Our starting design is an antibody Fv that sits against the strands and adjoining loops of a FeoA family protein from Methanomicrobiaceae. A structure prediction model supplies every structure and binding outcome here; nothing is measured.

The target: MKKKLSEMDFGDYGTVCEISSNKSGLRALGVREGKTLTMVTKQPVKGPVVVMLGEVEVAMGLEMADSVFVECS

The starting design: VH: EVQLVQSGAEVKEPGSSVKVSCKASGGTSDKGVFSWVRQAPGQGLEWMGVIFVRPGLKNYAQKFQGRVTITADESTTTVYMELSSLRSDDTALYYCARATQVKDEDGNSFIIFDPWGQGTLVTVSS VL: AIRMTQSPSSLSASVGDRVTITCRASQSIGDGLNWYQQKPGKAPKVLIYGASNLESGVPSRFSGSGSGTDFTLTISRLQPEDFATYYCQQYVTLSWSFGGGTKVEIK

The predicted pose of the binder on its target:
């Protein structure tokens, strides 16, 4: 099931399948197509969205998370 | 309703290990997120670590890194915490708790510990 | 890891008093803070989540406020069942942490 990263629930995990914008910024964070990630927290007012990429905890703004599409398991 | 039932009290020798179990009932542990929290007599709550049962993601408090191992057995819906190289100041009540998402009326997400197990007393003899 | 500092460590109060407990984070946590109540011999129970949201079934005399680094739990009219220990807890990083606790005792 495909979701925006910003719409994933706590504990959801999956594989990045599409990045619609912010590709340079997302690649600098290690987020790219084919990467697996786990949603570990979302702060409600103005982000950040926090995921685990392997063993690395990565935080990004809500607008950046809106650009990431994940095929959820 | 999820309930967490922990294994019974243990008395351990210094230098040994203890493995405490936490069985989840009334739900599925294969999609659960579980944390271990201990409380020494008369002291506060101390977070030890977390497991996301799927995909097997784990994280431990720095204080326990190298001594704590958290695992899960999906077939029995049970989460385990093992603490090695025990010493007298590891005497505590050990809780498991489920990390649970709650949402407000605007759809914002929050994470709480609910429910908690009953606690398992581990006494390390001196 | 984010250090949570609670004040005071203990306090004595009478039924009907207004009680204020504070929690300070070592770095900004937005509103990613919960408050728990623990009575002797029992597991902690969530009172307030996300700094200010009252959990279902929790009396309205409990309230939470703050954001960033400074947070407050207030009990407007202390009741006999409120004598307990209170903990703040942050969840904004995967290395979760609790404050040291505040024991509220009968005067």
């Amino acid at each position: 099931m495909k979701k925006k990263l910003s719409e994933m629930d706590f504990g959801d995990y999956g594989t990045v399948c599409e990045i619609s914008s912010n590709k340079s910024g997302l690649r600098a964070l290690g987020v790219r197509e084919g990467k697996t990630l786990t949603m570990v927290t979302k702060q409600p007012v103005k982000g950040p969205v926090v995921v685990m990429l392997g063993e690395v905890e990565v935080a990004m703004g809500l607008e950046m998370a809106d650009s990431v599409f994940v095929e959820c398991s | 309703e999820v309930q967490l039932v922990q294994s019974g009290a243990e008395v351990k020798e210094p230098g040994s290990s203890v493995k405490v179990s936490c069985k989840a009932s009334g739900g599925t542990s294969d999609k659960g997120v579980f944390s271990w929290v201990r409380q020494a007599p008369g002291q506060g709550l101390e977070w030890m670590g977390v497991i996301f049962v799927r995909p097997g993601l784990k994280n431990y408090a720095q204080k326990f890194q190298g001594r704590v191992t958290i695992t899960a057995d999906e077939s029995t819906t049970t989460v385990y915490m093992e603490l090695s190289s025990l010493r007298s100041d590891d005497t505590a009540l050990y809780y498991c708790a489920r990390a649970t998402q709650v949402k407000d009326e605007d759809g914002n997400s929050f994470i709480i510990f609910d429910p908690w197990g009953q606690g398992t007393l581990v006494t390390v003899s001196s | 890891a984010i250090r949570m500092t609670q004040s005071p460590s203990s306090l004595s109060a009478s039924v009907g008093d207004r009680v204020t407990i504070t929690c300070r984070a070592s770095q900004s946590i937005g509103d990613g803070l919960n408050w728990y109540q623990q009575k002797p011999g029992k597991a902690p129970k969530v009172l307030i989540y996300g700094a200010s949201n009252l959990e279902s079934g929790v009396p309205s005399r409990f309230s939470g406020s703050g954001s960033g680094t400074d947070f407050t739990l207030t009990i407007s009219r202390l009741q006999p069942e409120d004598f307990a220990t209170y903990y703040c807890q942050q969840y904004v990083t995967l290395s979760w942490s609790f404050g040291g606790g505040t024991k509220v005792e009968i005067k």

Numbering runs sequentially along each chain, not by an antibody scheme. Heavy-chain Val33, Phe52, Ala99, Gln101 and Ile111 join light-chain Trp96 around the target's Phe10. Heavy-chain Gln101 and Lys103 hold target Asp9 through a hydrogen bond and a salt bridge, while the light chain lies along target Val40 to Pro44 and reaches Glu57.

We begin in CDR-L1. Changing light-chain glycine 30 and aspartate 31 both to phenylalanine likely makes the binder much tighter. The glycine only grazed target Gln43, and the aspartate met Pro44. Now Phe30 rests against target Gln43 and Pro48, and Phe31 covers Pro44 and Val45, with a backbone hydrogen bond to Gln43. Rings plausibly suit this largely nonpolar loop. The pair becomes the running best.

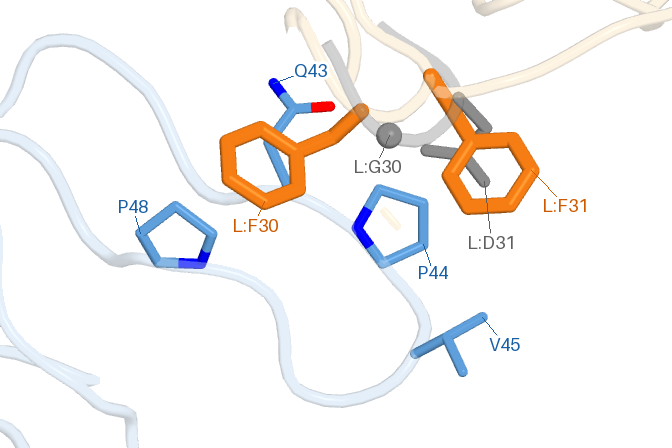
Light-chain glycine 30 and aspartate 31 to phenylalanine beside target Gln43, Pro44, Val45 and Pro48, with old side chains gray, new ones orange and the target blue. Throughout, dashed lines are the polar contacts of just the one model drawn; the text counts only contacts that most of the models share.

In CDR-L3, light-chain threonine 93 to valine with leucine 94 to proline makes for a worse predicted binder. Both positions still touch target Glu57, but the backbone hydrogen bond from 94 disappears. Proline has no amide hydrogen to donate, which may explain it, though valine also removes a hydroxyl.

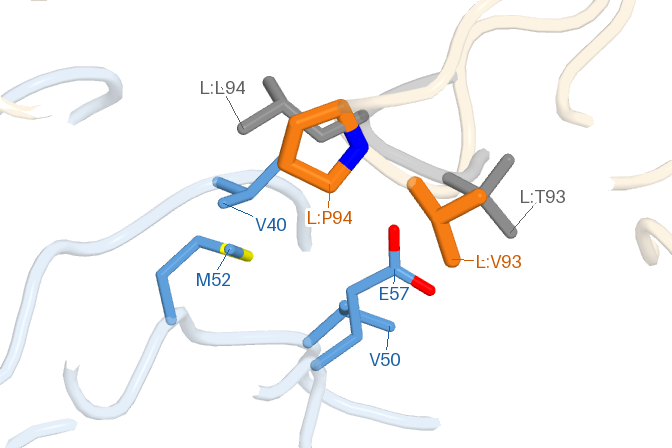
Light-chain threonine 93 to valine and leucine 94 to proline, near target Val40, Met52 and Glu57.

With heavy-chain valine 33 to phenylalanine and light-chain phenylalanine 31 to leucine, affinity probably sinks below the running best. Phe33 adds target Gly11 to its Phe10 contact, but Leu31 keeps only Pro44, giving up Val45 and the bond to Gln43. Either substitution could be responsible.

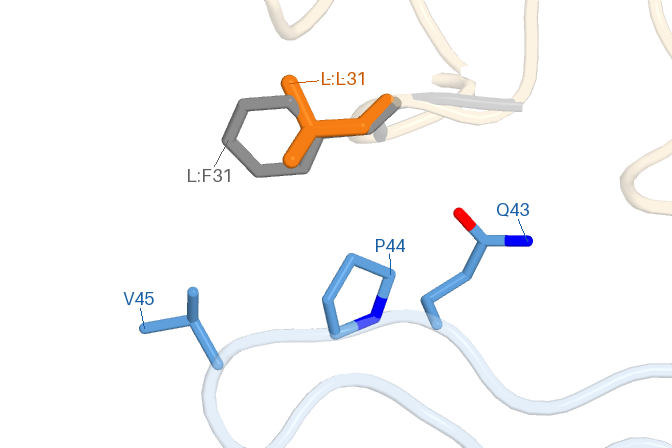
Light-chain phenylalanine 31 to leucine, near target Gln43, Pro44 and Val45.

When it comes to light-chain phenylalanine 30 to leucine with tryptophan 96 to valine, modelled binding gets much worse. Leu30 loses target Pro48 and only brushes Gln43, and Val96 no longer reaches Phe10. Both smaller side chains seem to leave surface uncovered.

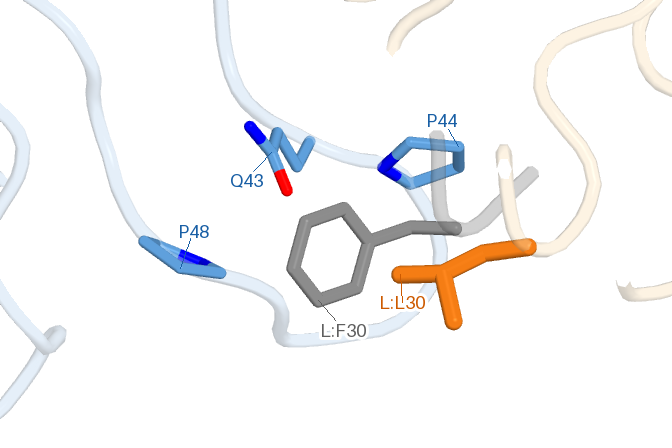
Light-chain phenylalanine 30 to leucine, near target Gln43, Pro44 and Pro48.

Light-chain valine 92 to leucine likely gives a tighter binder than the running best. Valine skimmed target Thr41, Gln43, Val50 and Glu57, whereas leucine settles against Gln43, presumably thanks to its extra reach. We carry it forward.

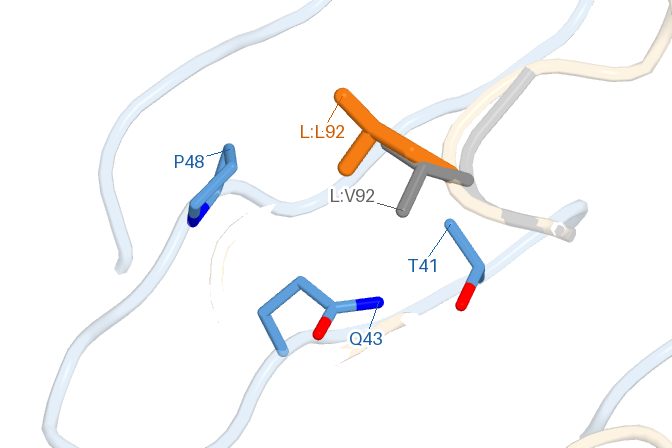
Light-chain valine 92 to leucine, near target Thr41, Gln43 and Pro48.

The next mutant combines heavy-chain aspartate 30 to serine with light-chain threonine 93 to serine and serine 95 to proline, and it makes for a better predicted binder. Ser93 hydrogen-bonds to target Glu57, which threonine merely leaned on. The other positions make no steady target contact before or after, though proline might stiffen CDR-L3. We cannot divide the credit, and all three join the running best.

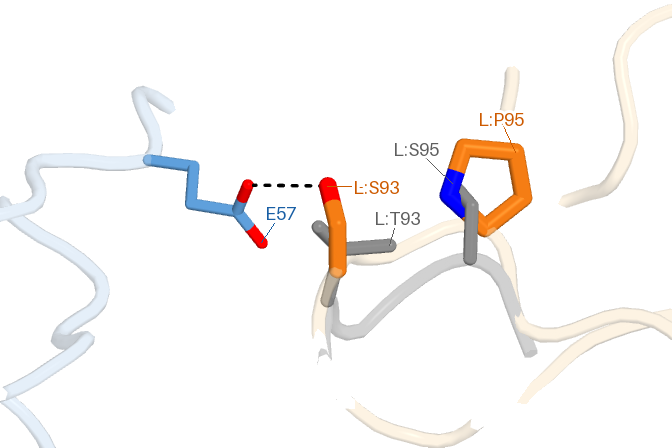
Light-chain threonine 93 to serine and serine 95 to proline, with target Glu57.

With heavy-chain phenylalanine 52 to tyrosine, affinity probably falls far below the running best. The ring still meets target Phe10, Gly11 and Thr38, but heavy-chain Leu57 loses Thr38 and Gln101 loses a hydrogen bond to Asp9. Perhaps the hydroxyl unsettles a snug site; the ring's own contacts don't explain the drop.

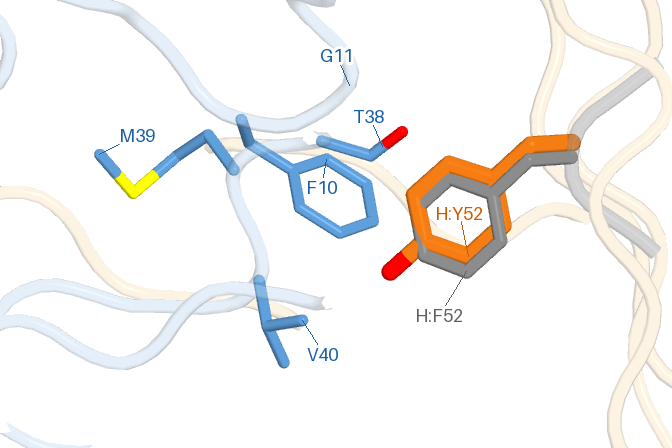
Heavy-chain phenylalanine 52 to tyrosine, among target Phe10, Gly11, Thr38 and Val40.

Now take heavy-chain phenylalanine 52 to tyrosine together with light-chain isoleucine 29 to leucine and glycine 32 to proline: predicted binding gets much worse. Tyr52 finds a hydrogen bond to the target's Val40 backbone, and position 29 stays marginal. Pro32 touches target Gln43 but forfeits glycine's backbone bond to it. Since the tyrosine alone does badly, we cannot judge its companions.

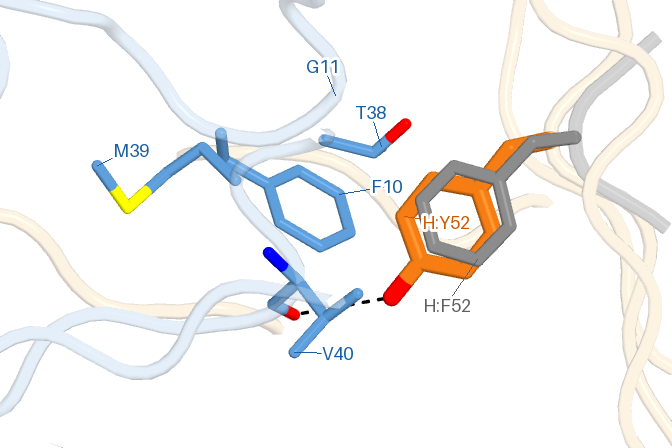
Heavy-chain phenylalanine 52 to tyrosine, with target Phe10, Gly11, Thr38, Met39 and Val40.

Changing light-chain phenylalanines 30 and 31 both to tyrosine likely leaves the binder neither tighter nor looser. The contacts with target Gln43, Pro44, Val45 and Pro48 persist, so this site appears to have room for hydroxyls. The phenylalanines stay.

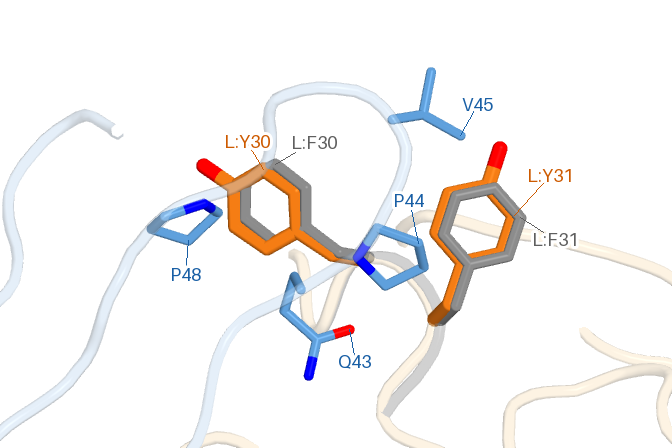
Light-chain phenylalanines 30 and 31 to tyrosine, beside target Gln43, Pro44, Val45 and Pro48.

Heavy-chain valine 33 to phenylalanine with phenylalanine 52 to tryptophan makes for a far worse binder in the model. Phe33 keeps target Phe10, but Trp52 leaves Phe10 and Gly11 for Val40 and Met52, and light-chain Trp96 loses Phe10 too. The added bulk may overcrowd the pocket.

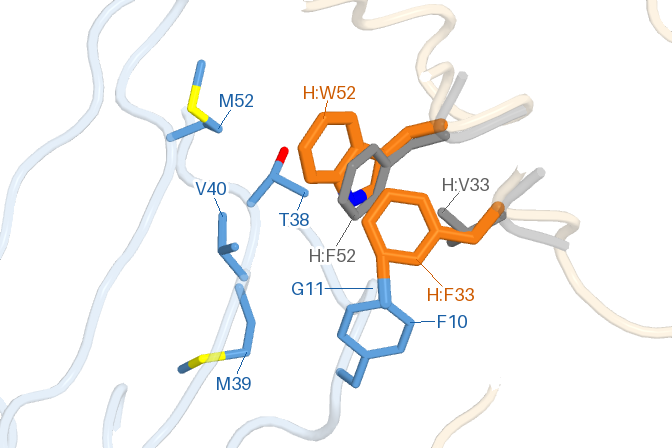
Heavy-chain valine 33 to phenylalanine and phenylalanine 52 to tryptophan, near target Phe10, Thr38, Val40 and Met52.

With light-chain tyrosine 91 to glutamine, affinity probably slips below the running best. Tyrosine only brushed target Thr41 and Gln43, and glutamine brushes Thr41. Yet heavy-chain Lys103 loses its salt bridge to target Asp9, and Ile111 loses Thr41, suggesting that the ring supports CDR-H3.

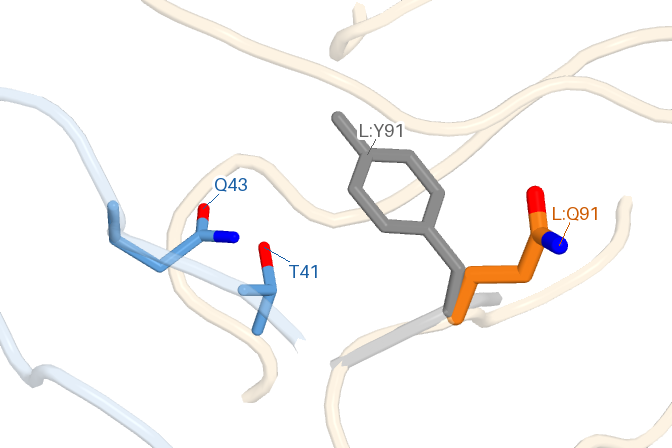
Light-chain tyrosine 91 to glutamine, near target Thr41 and Gln43.

As for heavy-chain leucine 57 to lysine with light-chain leucine 94 to tryptophan, computed binding gets much worse. Lysine leaves target Thr38 and gains a salt bridge to Glu57, but Trp94 loses both target Met52 and the backbone bond to Glu57. The whole pose shifts, perhaps to accommodate the larger side chains.

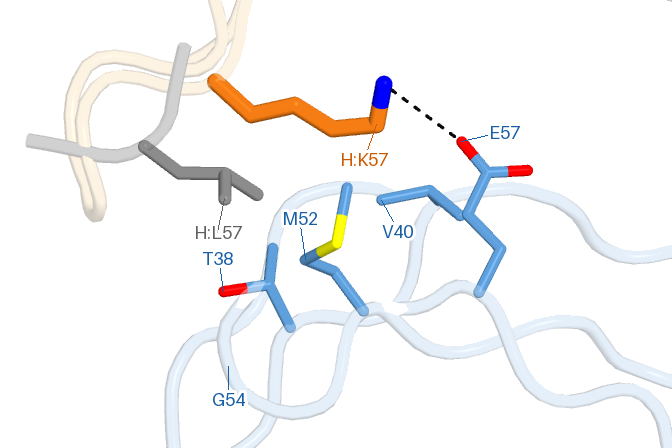
Heavy-chain leucine 57 to lysine, near target Thr38, Val40, Met52 and Glu57.

Heavy-chain proline 55 to methionine and leucine 57 to serine, with light-chain tryptophan 96 to phenylalanine, likely make the binder far looser. Met55 keeps target Tyr13 and adds Thr36, but Ser57 loses Met52 and scarcely reaches Thr38, while Phe96 trades Phe10 for Val40. The lost hydrophobic cover plausibly outweighs the gains.

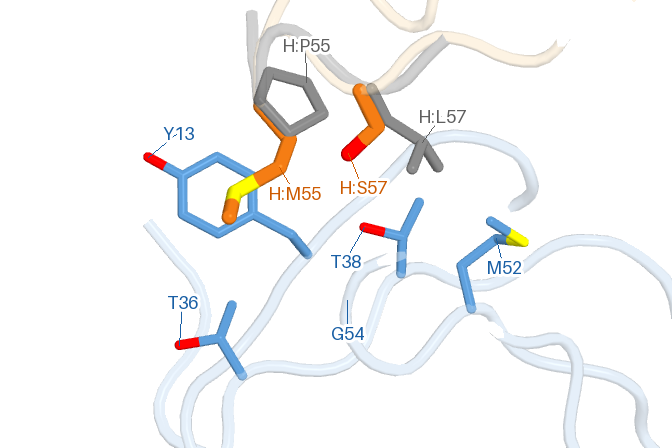
Heavy-chain proline 55 to methionine and leucine 57 to serine, near target Tyr13, Thr36, Thr38 and Met52.

Light-chain phenylalanine 30 to glycine, phenylalanine 31 to isoleucine and serine 93 to threonine together make for a worse predicted binder. Gly30 gives up target Pro48, Ile31 gives up Val45, and Thr93 drops the hydrogen bond to Glu57. Any of these losses could contribute.

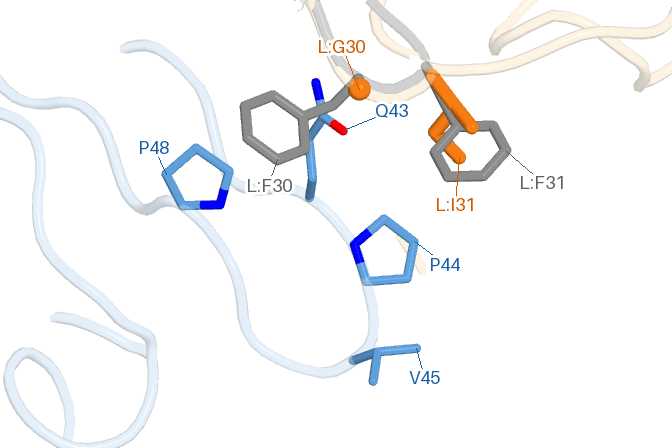
Light-chain phenylalanine 30 to glycine and phenylalanine 31 to isoleucine, near target Gln43, Pro44, Val45 and Pro48.

With heavy-chain valine 33 to threonine and light-chain leucine 92 to phenylalanine, affinity probably stays level with the running best. Threonine, shaped much like valine, keeps target Phe10. Phe92 extends beyond target Gln43 to Pro48 and Val50, while heavy-chain Ile111 loses Thr41. Gains and losses may cancel, and we keep neither substitution.

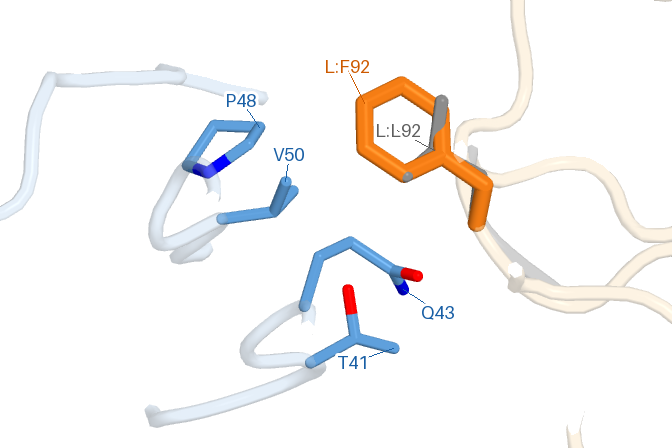
Light-chain leucine 92 to phenylalanine, near target Gln43, Pro48 and Val50.

For heavy-chain glycine 32 to asparagine with phenylalanine 110 to histidine, predicted binding stays about where it was. Position 32 has no steady target contact either way, and histidine loses only a glancing touch on target Pro44. Both positions seem peripheral, and the running best stands.

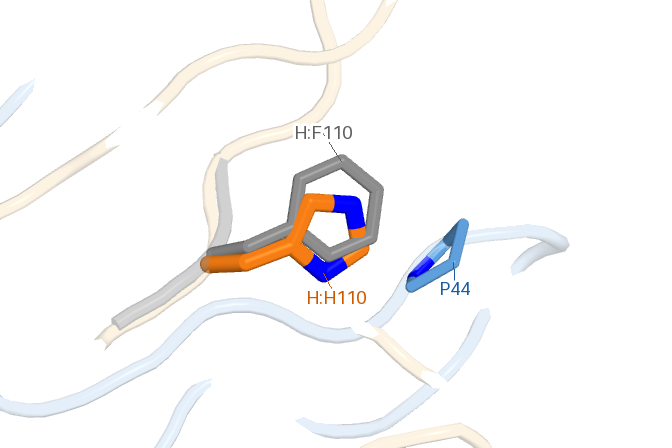
Heavy-chain phenylalanine 110 to histidine, near target Pro44.

The best design overall carries heavy-chain Ser30 and light-chain Phe30, Phe31, Leu92, Ser93 and Pro95. It is predicted to bind far better than the start, with a confidently modelled interface.

Its sequence: VH: EVQLVQSGAEVKEPGSSVKVSCKASGGTSSKGVFSWVRQAPGQGLEWMGVIFVRPGLKNYAQKFQGRVTITADESTTTVYMELSSLRSDDTALYYCARATQVKDEDGNSFIIFDPWGQGTLVTVSS VL: AIRMTQSPSSLSASVGDRVTITCRASQSIFFGLNWYQQKPGKAPKVLIYGASNLESGVPSRFSGSGSGTDFTLTISRLQPEDFATYYCQQYLSLPWSFGGGTKVEIK

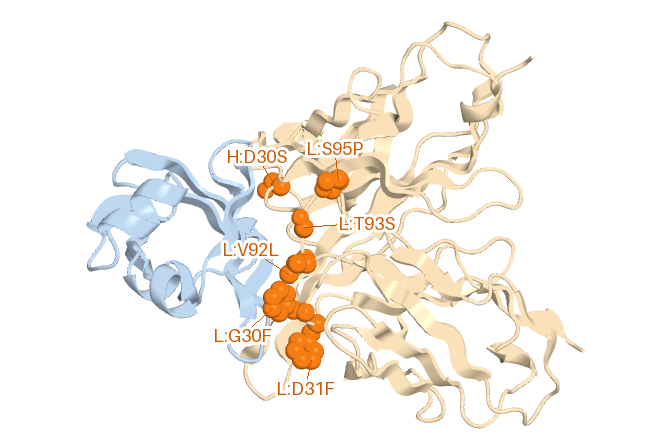
The whole final complex, with the target pale blue, the binder pale orange and side chains that differ from the start as orange spheres.

So what does this target want? Over its Gln43 to Pro48 stretch, the predictions favor aromatic rings at light-chain 30 and 31, either phenylalanine or tyrosine, and a hydrophobic side chain longer than valine at 92. At target Glu57, they favor hydrogen bonds from light-chain Ser93 and the backbone of Leu94. Around target Phe10, they favor keeping heavy-chain Phe52, a compact residue at heavy-chain 33 and light-chain Trp96. Heavy-chain Leu57 covers target Thr38 and Met52, and heavy-chain Gln101 and Lys103 provide polar partners for Asp9, apparently supported by light-chain Tyr91.

The clearest things to avoid, because each is predicted to hurt on its own, are tyrosine at heavy-chain 52 and glutamine at light-chain 91. Combined mutants also caution against crowding target Phe10, shrinking the light-chain rings, replacing heavy-chain Leu57 with a polar residue, and putting proline where the backbone makes a hydrogen bond.